Student: What is the target, and where does the binder sit?

Tutor: It is an IDEAL domain-containing protein from Bacillaceae. The site is a mostly helical stretch with a hydrophobic middle and charged ends, and a 75-residue helical minibinder lies along it. All structures and outcomes here are computed, not measured.

Student: The target sequence is: MNKPFPFYSEQTNQSFLQADMTKEERDAQLVVDKSILLFQKNRLMKLIDQSLENRNQKEFEQLTAQYNQLLQQYLHVANL

The starting binder, our first reference, is: MSEEEEEEELLEEIIAVVLPAAGALKKFKKRAKKRGRGSSDKALRRIMNRFMRPLREVTDEGIEVVEAIFDAILQ

Computed backbone of the complex, before any changes:
Amino acid sequence: MNKPFPFYSEQTNQSFLQADMTKEERDAQLVVDKSILLFQKNRLMKLIDQSLENRNQKEFEQLTAQYNQLLQQYLHVANL
Amino acid sequence: MSEEEEEEELLEEIIAVVLPAAGALKKFKKRAKKRGRGSSDKALRRIMNRFMRPLREVTDEGIEVVEAIFDAILQ
């Protein structure tokens, strides 16, 4: 673990530059991140359902681990 | 389900999430334009690339459709 959980913005030190610019960029990034989460979440849920239909337990366990990892990566938008 | 039907279903799912993302980028572009900021094009491209990256991992053929949607909406 050489890298801590990254803050969502690489430019957190930029808050002193342009508050309006940063706010609008943050708002757009949050919507985009929410869309990525929803797409990947729905796709994983479908693949998980397919693994259950196929009775493939190894695939099921791999997909649910990916699902949980996805939710952790996108915690910053999960409640929006 | 045939391979063609699976690709069409995936494309439909991609379009369903692309539209809200494109709308958010259109809002961002519109608000940045009111301030006359040329650097907003850099930020727009960065946010769009962040969105496109996971899509490219699941489809190559659908990316052209998604880029066409962004071009149409972000005119």

Is predicted binding increased, decreased or unchanged by L10Q?

Tutor: Decreased. In the binder's first helix, L10 rests against target F39 and R43. With glutamine, the binder has no reliable placement. A polar amide may be a poor neighbor for that aromatic ring.

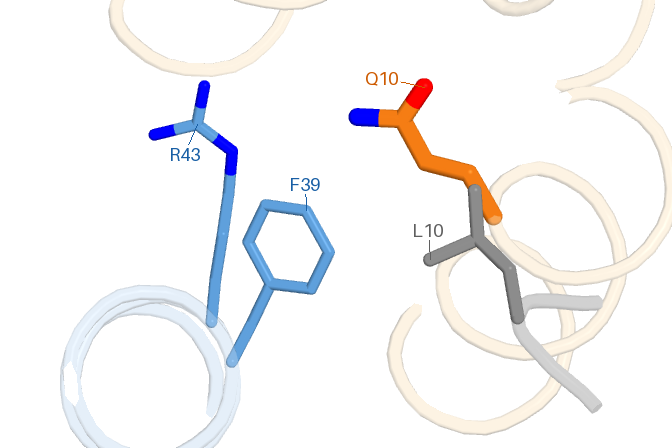
L10Q beside target F39 and R43, with the old side chain gray, the new one orange and target residues blue. Only one of the repeated predictions is pictured each time, with dashes for its possible hydrogen bonds; the text counts only contacts that most of the models share.

Student: Does F51W+V58S damage the interface?

Tutor: Yes, binding is predicted to suffer. In the binder's second helix, F51 meets target V32, and V58 meets target F39 and R43. The edited binder has no convincing pose. Tryptophan's bulk or serine's lack of hydrophobic surface could be responsible, but the pair cannot be separated.

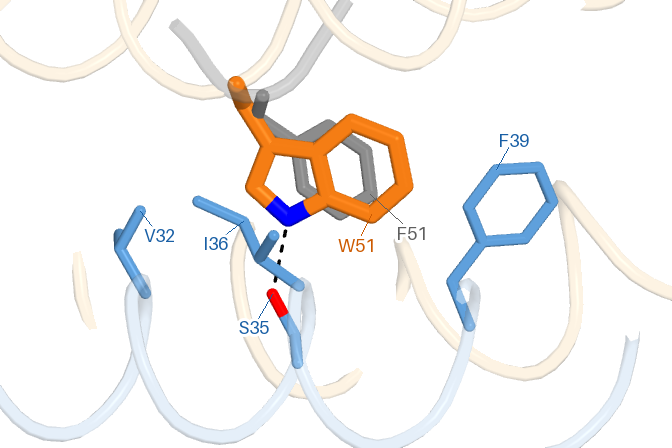
F51W near target V32, S35, I36 and F39.

Student: Does S39G make the binder stick better?

Tutor: No, predicted binding stays roughly where it was. Neither residue at this binder loop position touches the target consistently, and the reference keeps serine.

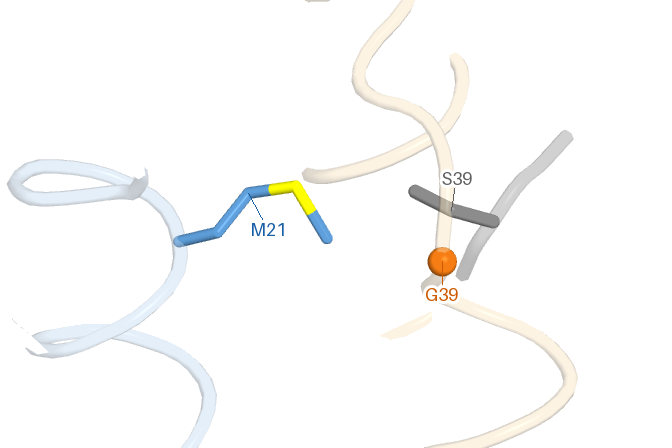
S39G with target M21.

Student: How would you classify the effect of E13H?

Tutor: Predicted binding decreases. First-helix E13 lies against target K46 and forms a salt bridge with it, whereas histidine leaves the pose uncertain. Being mostly neutral, it probably cannot replace that charge pairing.

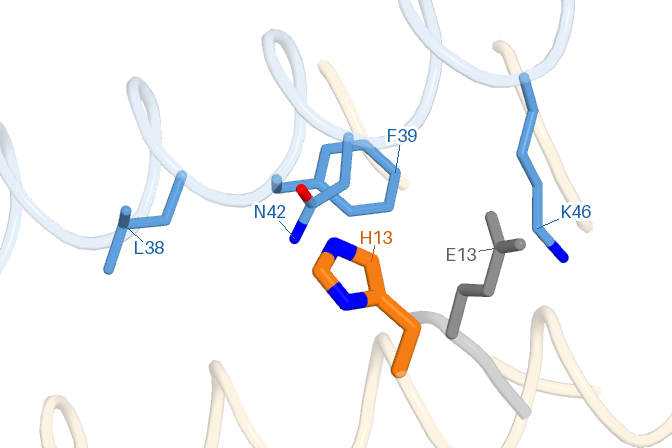
E13H near target L38, F39, N42 and K46.

Student: Does E6L+P54G harm the interface?

Tutor: No, it is predicted to benefit binding, and this design becomes the reference. First-helix E6 has no stable contact, and L6 only grazes target Q50. Second-helix P54 rests on target I36 and Q40, while G54 hydrogen-bonds to that Q40 through its backbone. Glycine may allow a closer approach, though neither edit is tested alone.

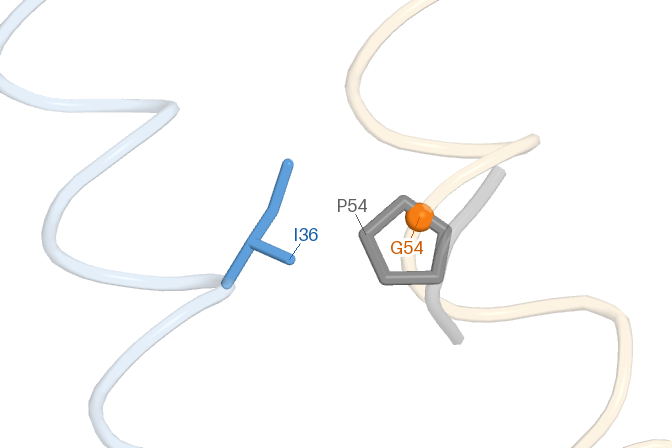
P54G near target I36, with the old binder laid onto the new pose.

Student: Does G54A tighten binding?

Tutor: No, predicted binding gets worse. Alanine touches target I36, but the backbone bond to target Q40 disappears, as does binder E13's contact with target F39. Even a methyl group may hold the backbone too far away.

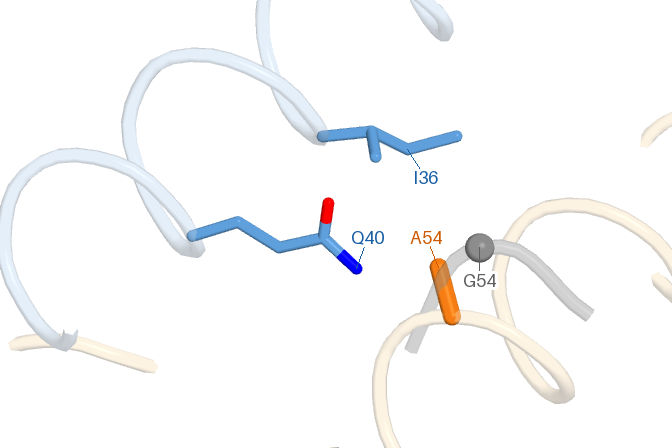
G54A beside target I36 and Q40.

Student: Does G54I raise binding, lower it or leave it unchanged?

Tutor: It lowers predicted binding. Isoleucine also trades the bond to target Q40 for contact with target I36. A small and a large hydrophobic side chain both lose to glycine, suggesting that backbone access matters more here.

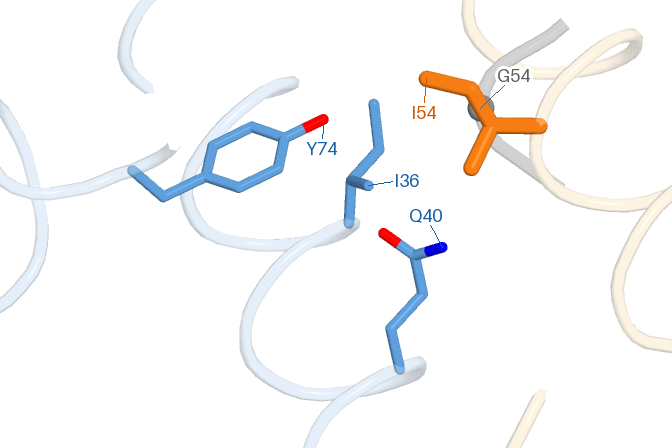
G54I near target I36, Q40 and Y74.

Student: Is I47L damaging to the interface?

Tutor: No, binding is expected to improve, and the edit joins the reference. Second-helix I47 contacts target E25, Q29 and V32. Leucine keeps only Q29, and binder F51 loses target I36, so the contacts do not explain the gain. Leucine's greater preference for helices might contribute.

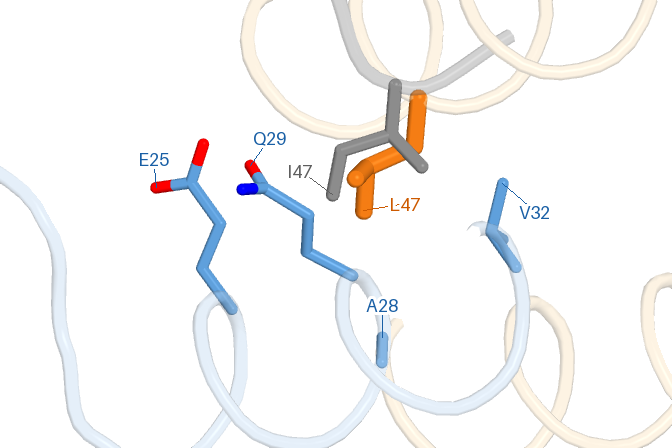
I47L among target E25, A28, Q29 and V32.

Student: Does L10A give a better grip?

Tutor: No, modelled binding is about the same, so L10 stays. Alanine gives up target F39 and R43, binder E9 loses its salt bridge to target K46, and binder E13 leaves target F39. New contacts may compensate: binder L47, R56 and E57 reach target A28, Q40 and R43, respectively. Glutamine's earlier result may therefore reflect polarity more than the missing leucine.

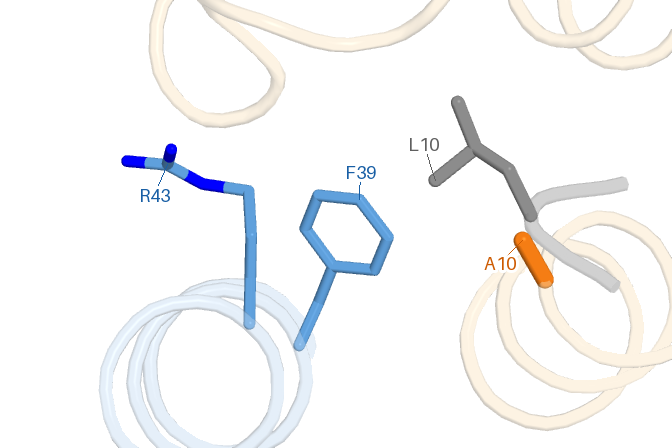
L10A beside target F39 and R43.

Student: Which way, if any, does R37H+L47V move binding?

Tutor: Predicted binding falls sharply. Binder loop residue R37 touches target T22, which histidine does not. V47 contacts target A28, Q29 and V32, and binder R50 and F51 gain packing, so added contact is no guarantee of improvement. The lost loop contact or valine's weak helix preference could matter, but neither is isolated.

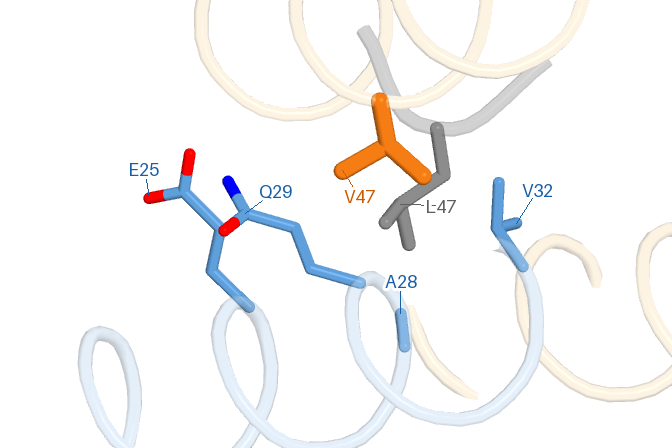
L47V among target E25, A28, Q29 and V32.

Student: Does L55I weaken the interface?

Tutor: No, predicted binding benefits, and this design is the new reference. Both side chains reach from the second helix to target F39. With isoleucine, binder E9 gains packing against target K46, binder E13 hydrogen-bonds to target N42, and binder L25 meets target V32. The different branching may help seat the first helix.

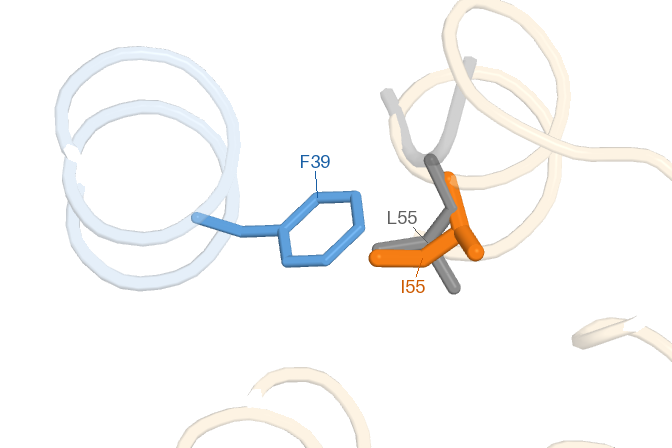
L55I beside target F39, with the old binder laid onto the new pose.

Student: Does E57D help the binder hold on?

Tutor: No, it makes predicted binding worse. Second-helix E57 hydrogen-bonds to target Q40, while the shorter aspartate finds no lasting partner in this design. Binder E9's packing on target K46 and binder E13's bond to target N42 also go, and these losses may add up.

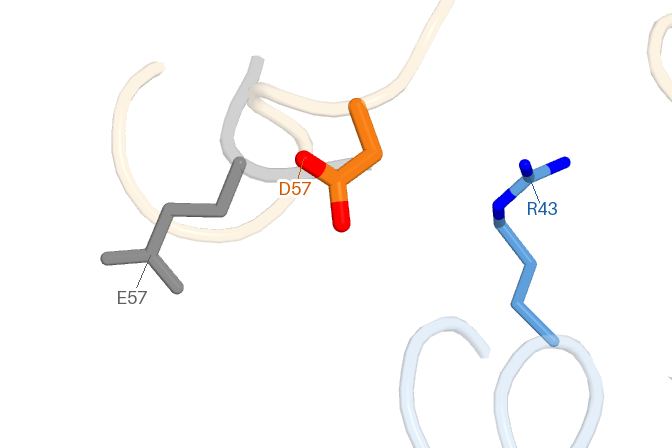
E57D near target R43, with the old binder laid onto the new pose.

Student: How would you classify P20Q+R37K?

Tutor: Predicted binding is essentially unchanged, and the reference stands. First-helix P20 brushes target V31 and S35, and glutamine hydrogen-bonds to the latter, while K37 loses target T22. The pose shifts, with binder F51 gaining target I36 and binder V58 losing target Q40 and R43, among other exchanges that seem to cancel.

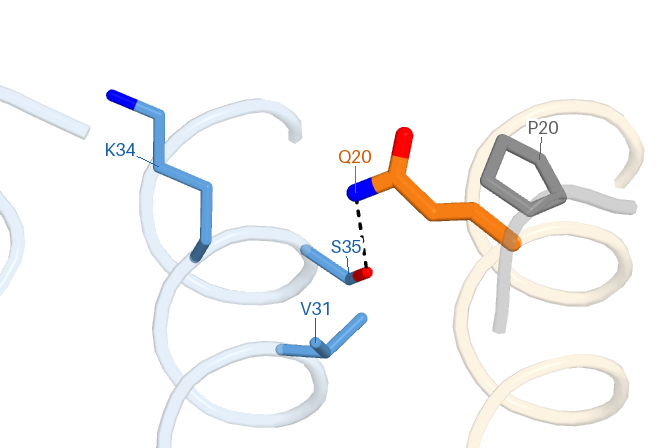
P20Q near target V31, K34 and S35.

Student: Does L47I+E57D hurt the interface?

Tutor: No, binding is expected to hold, though neither edit is kept. Binder position 47 swaps target Q29 for V32, and D57 forms a salt bridge with target R43 in place of glutamate's bond to target Q40. Each residue fares worse in its earlier single comparison, so their effects appear to depend on context.

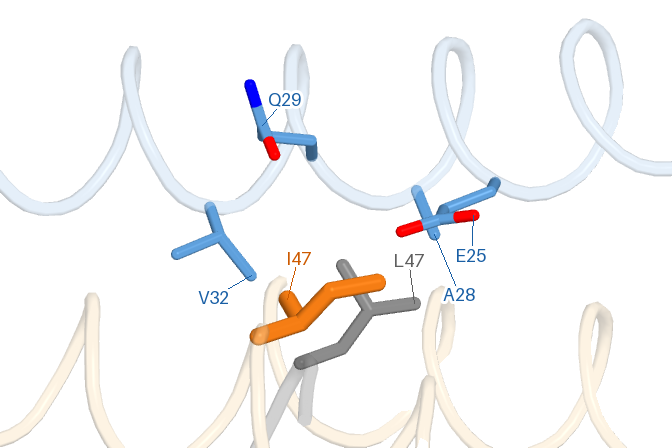
L47I among target E25, A28, Q29 and V32.

Student: Does G62V make the binder stick better?

Tutor: No, modelled binding worsens. Neither residue at this third-helix position keeps contact with the target, yet binder E9, E13 and V58 lose contacts with target K46, N42 and Q40, respectively. Valine's bulk may disturb how the binder's own helices fit together.

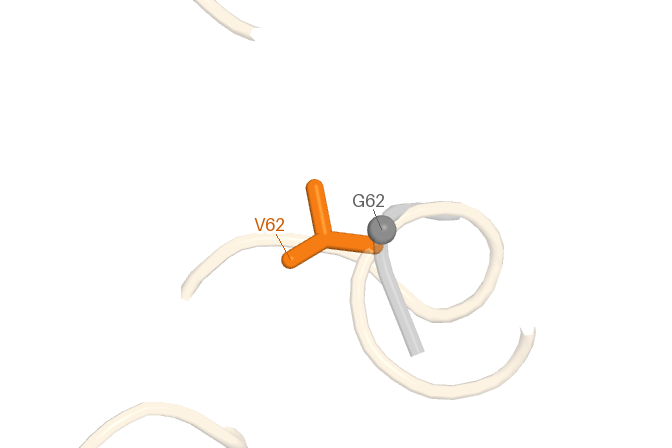
G62V, with no target residue close enough to draw.

Student: Is binding higher, lower or unchanged with E57N?

Tutor: About unchanged in the prediction, so E57 stays. Asparagine rests against target R43 instead of bonding to target Q40. Binder V17 gains a backbone hydrogen bond to target S35, while some packing elsewhere is lost. A negative charge seems dispensable at this position.

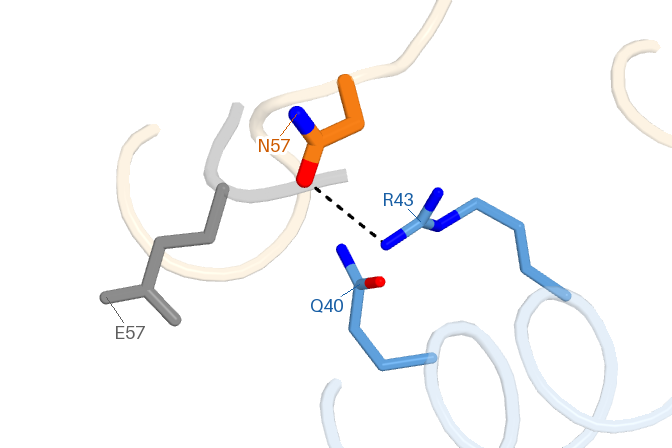
E57N near target Q40 and R43, with the old binder laid onto the new pose.

Student: Does R31A damage the interface?

Tutor: Yes, predicted binding suffers. First-helix R31 touches target E24, but so does alanine, so the contacts leave this unexplained. Arginine's positive charge may be useful near that acidic residue.

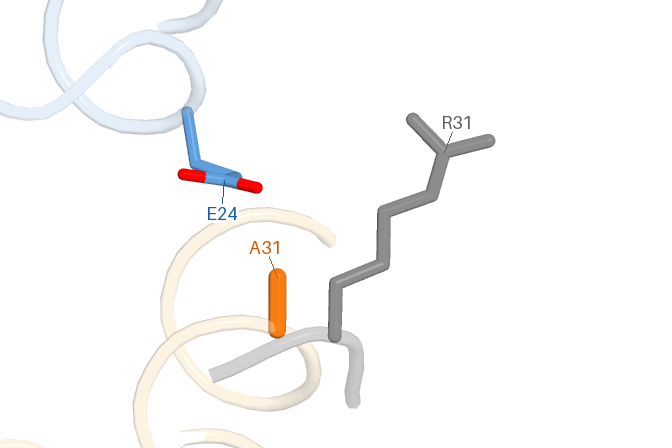
R31A beside target E24.

Student: Which design is best overall?

Tutor: The one carrying E6L+I47L+P54G+L55I. It is predicted to bind far better than the start, with a confidently modelled interface.

Its sequence is: MSEEELEEELLEEIIAVVLPAAGALKKFKKRAKKRGRGSSDKALRRLMNRFMRGIREVTDEGIEVVEAIFDAILQ

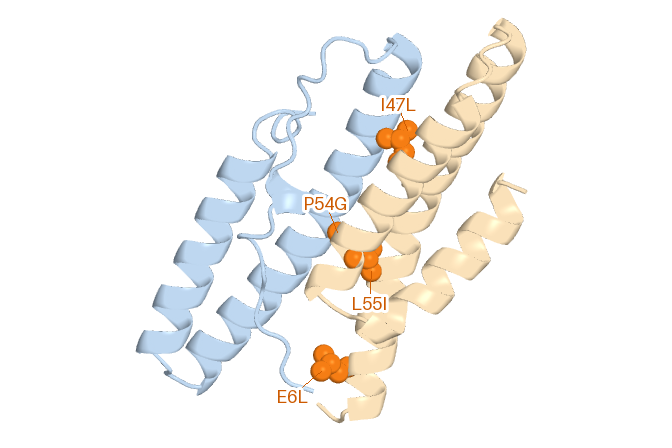
The final complex, with the target pale blue, the binder pale orange and side chains that differ from the start as orange spheres.

Student: What does this target want from a binder?

Tutor: The predictions favor hydrophobic cover across the middle of the site. Binder L10, I14, V17, I55 and V58 surround target F39, while binder A24, L25 and F51 cover target V31 and V32. Complementary charges flank this patch: binder E9 and E13 pair with target K46, and binder R35, R46 and R50 pair with target E24, E25 and D33. Several of these positions are never edited, so their roles rest on modelled contacts alone.

Within the binder, the comparisons favor glutamate at 13, arginine at 31, leucine at 47, isoleucine at 55, and glycine at 54, whose backbone reaches target Q40. Position 10 tolerates alanine, and 57 tolerates asparagine. The predictions argue against glutamine at 10, histidine at 13, alanine at 31, alanine or isoleucine at 54, valine at 62 and E57D alone, as well as the pairs F51W+V58S and, especially, R37H+L47V.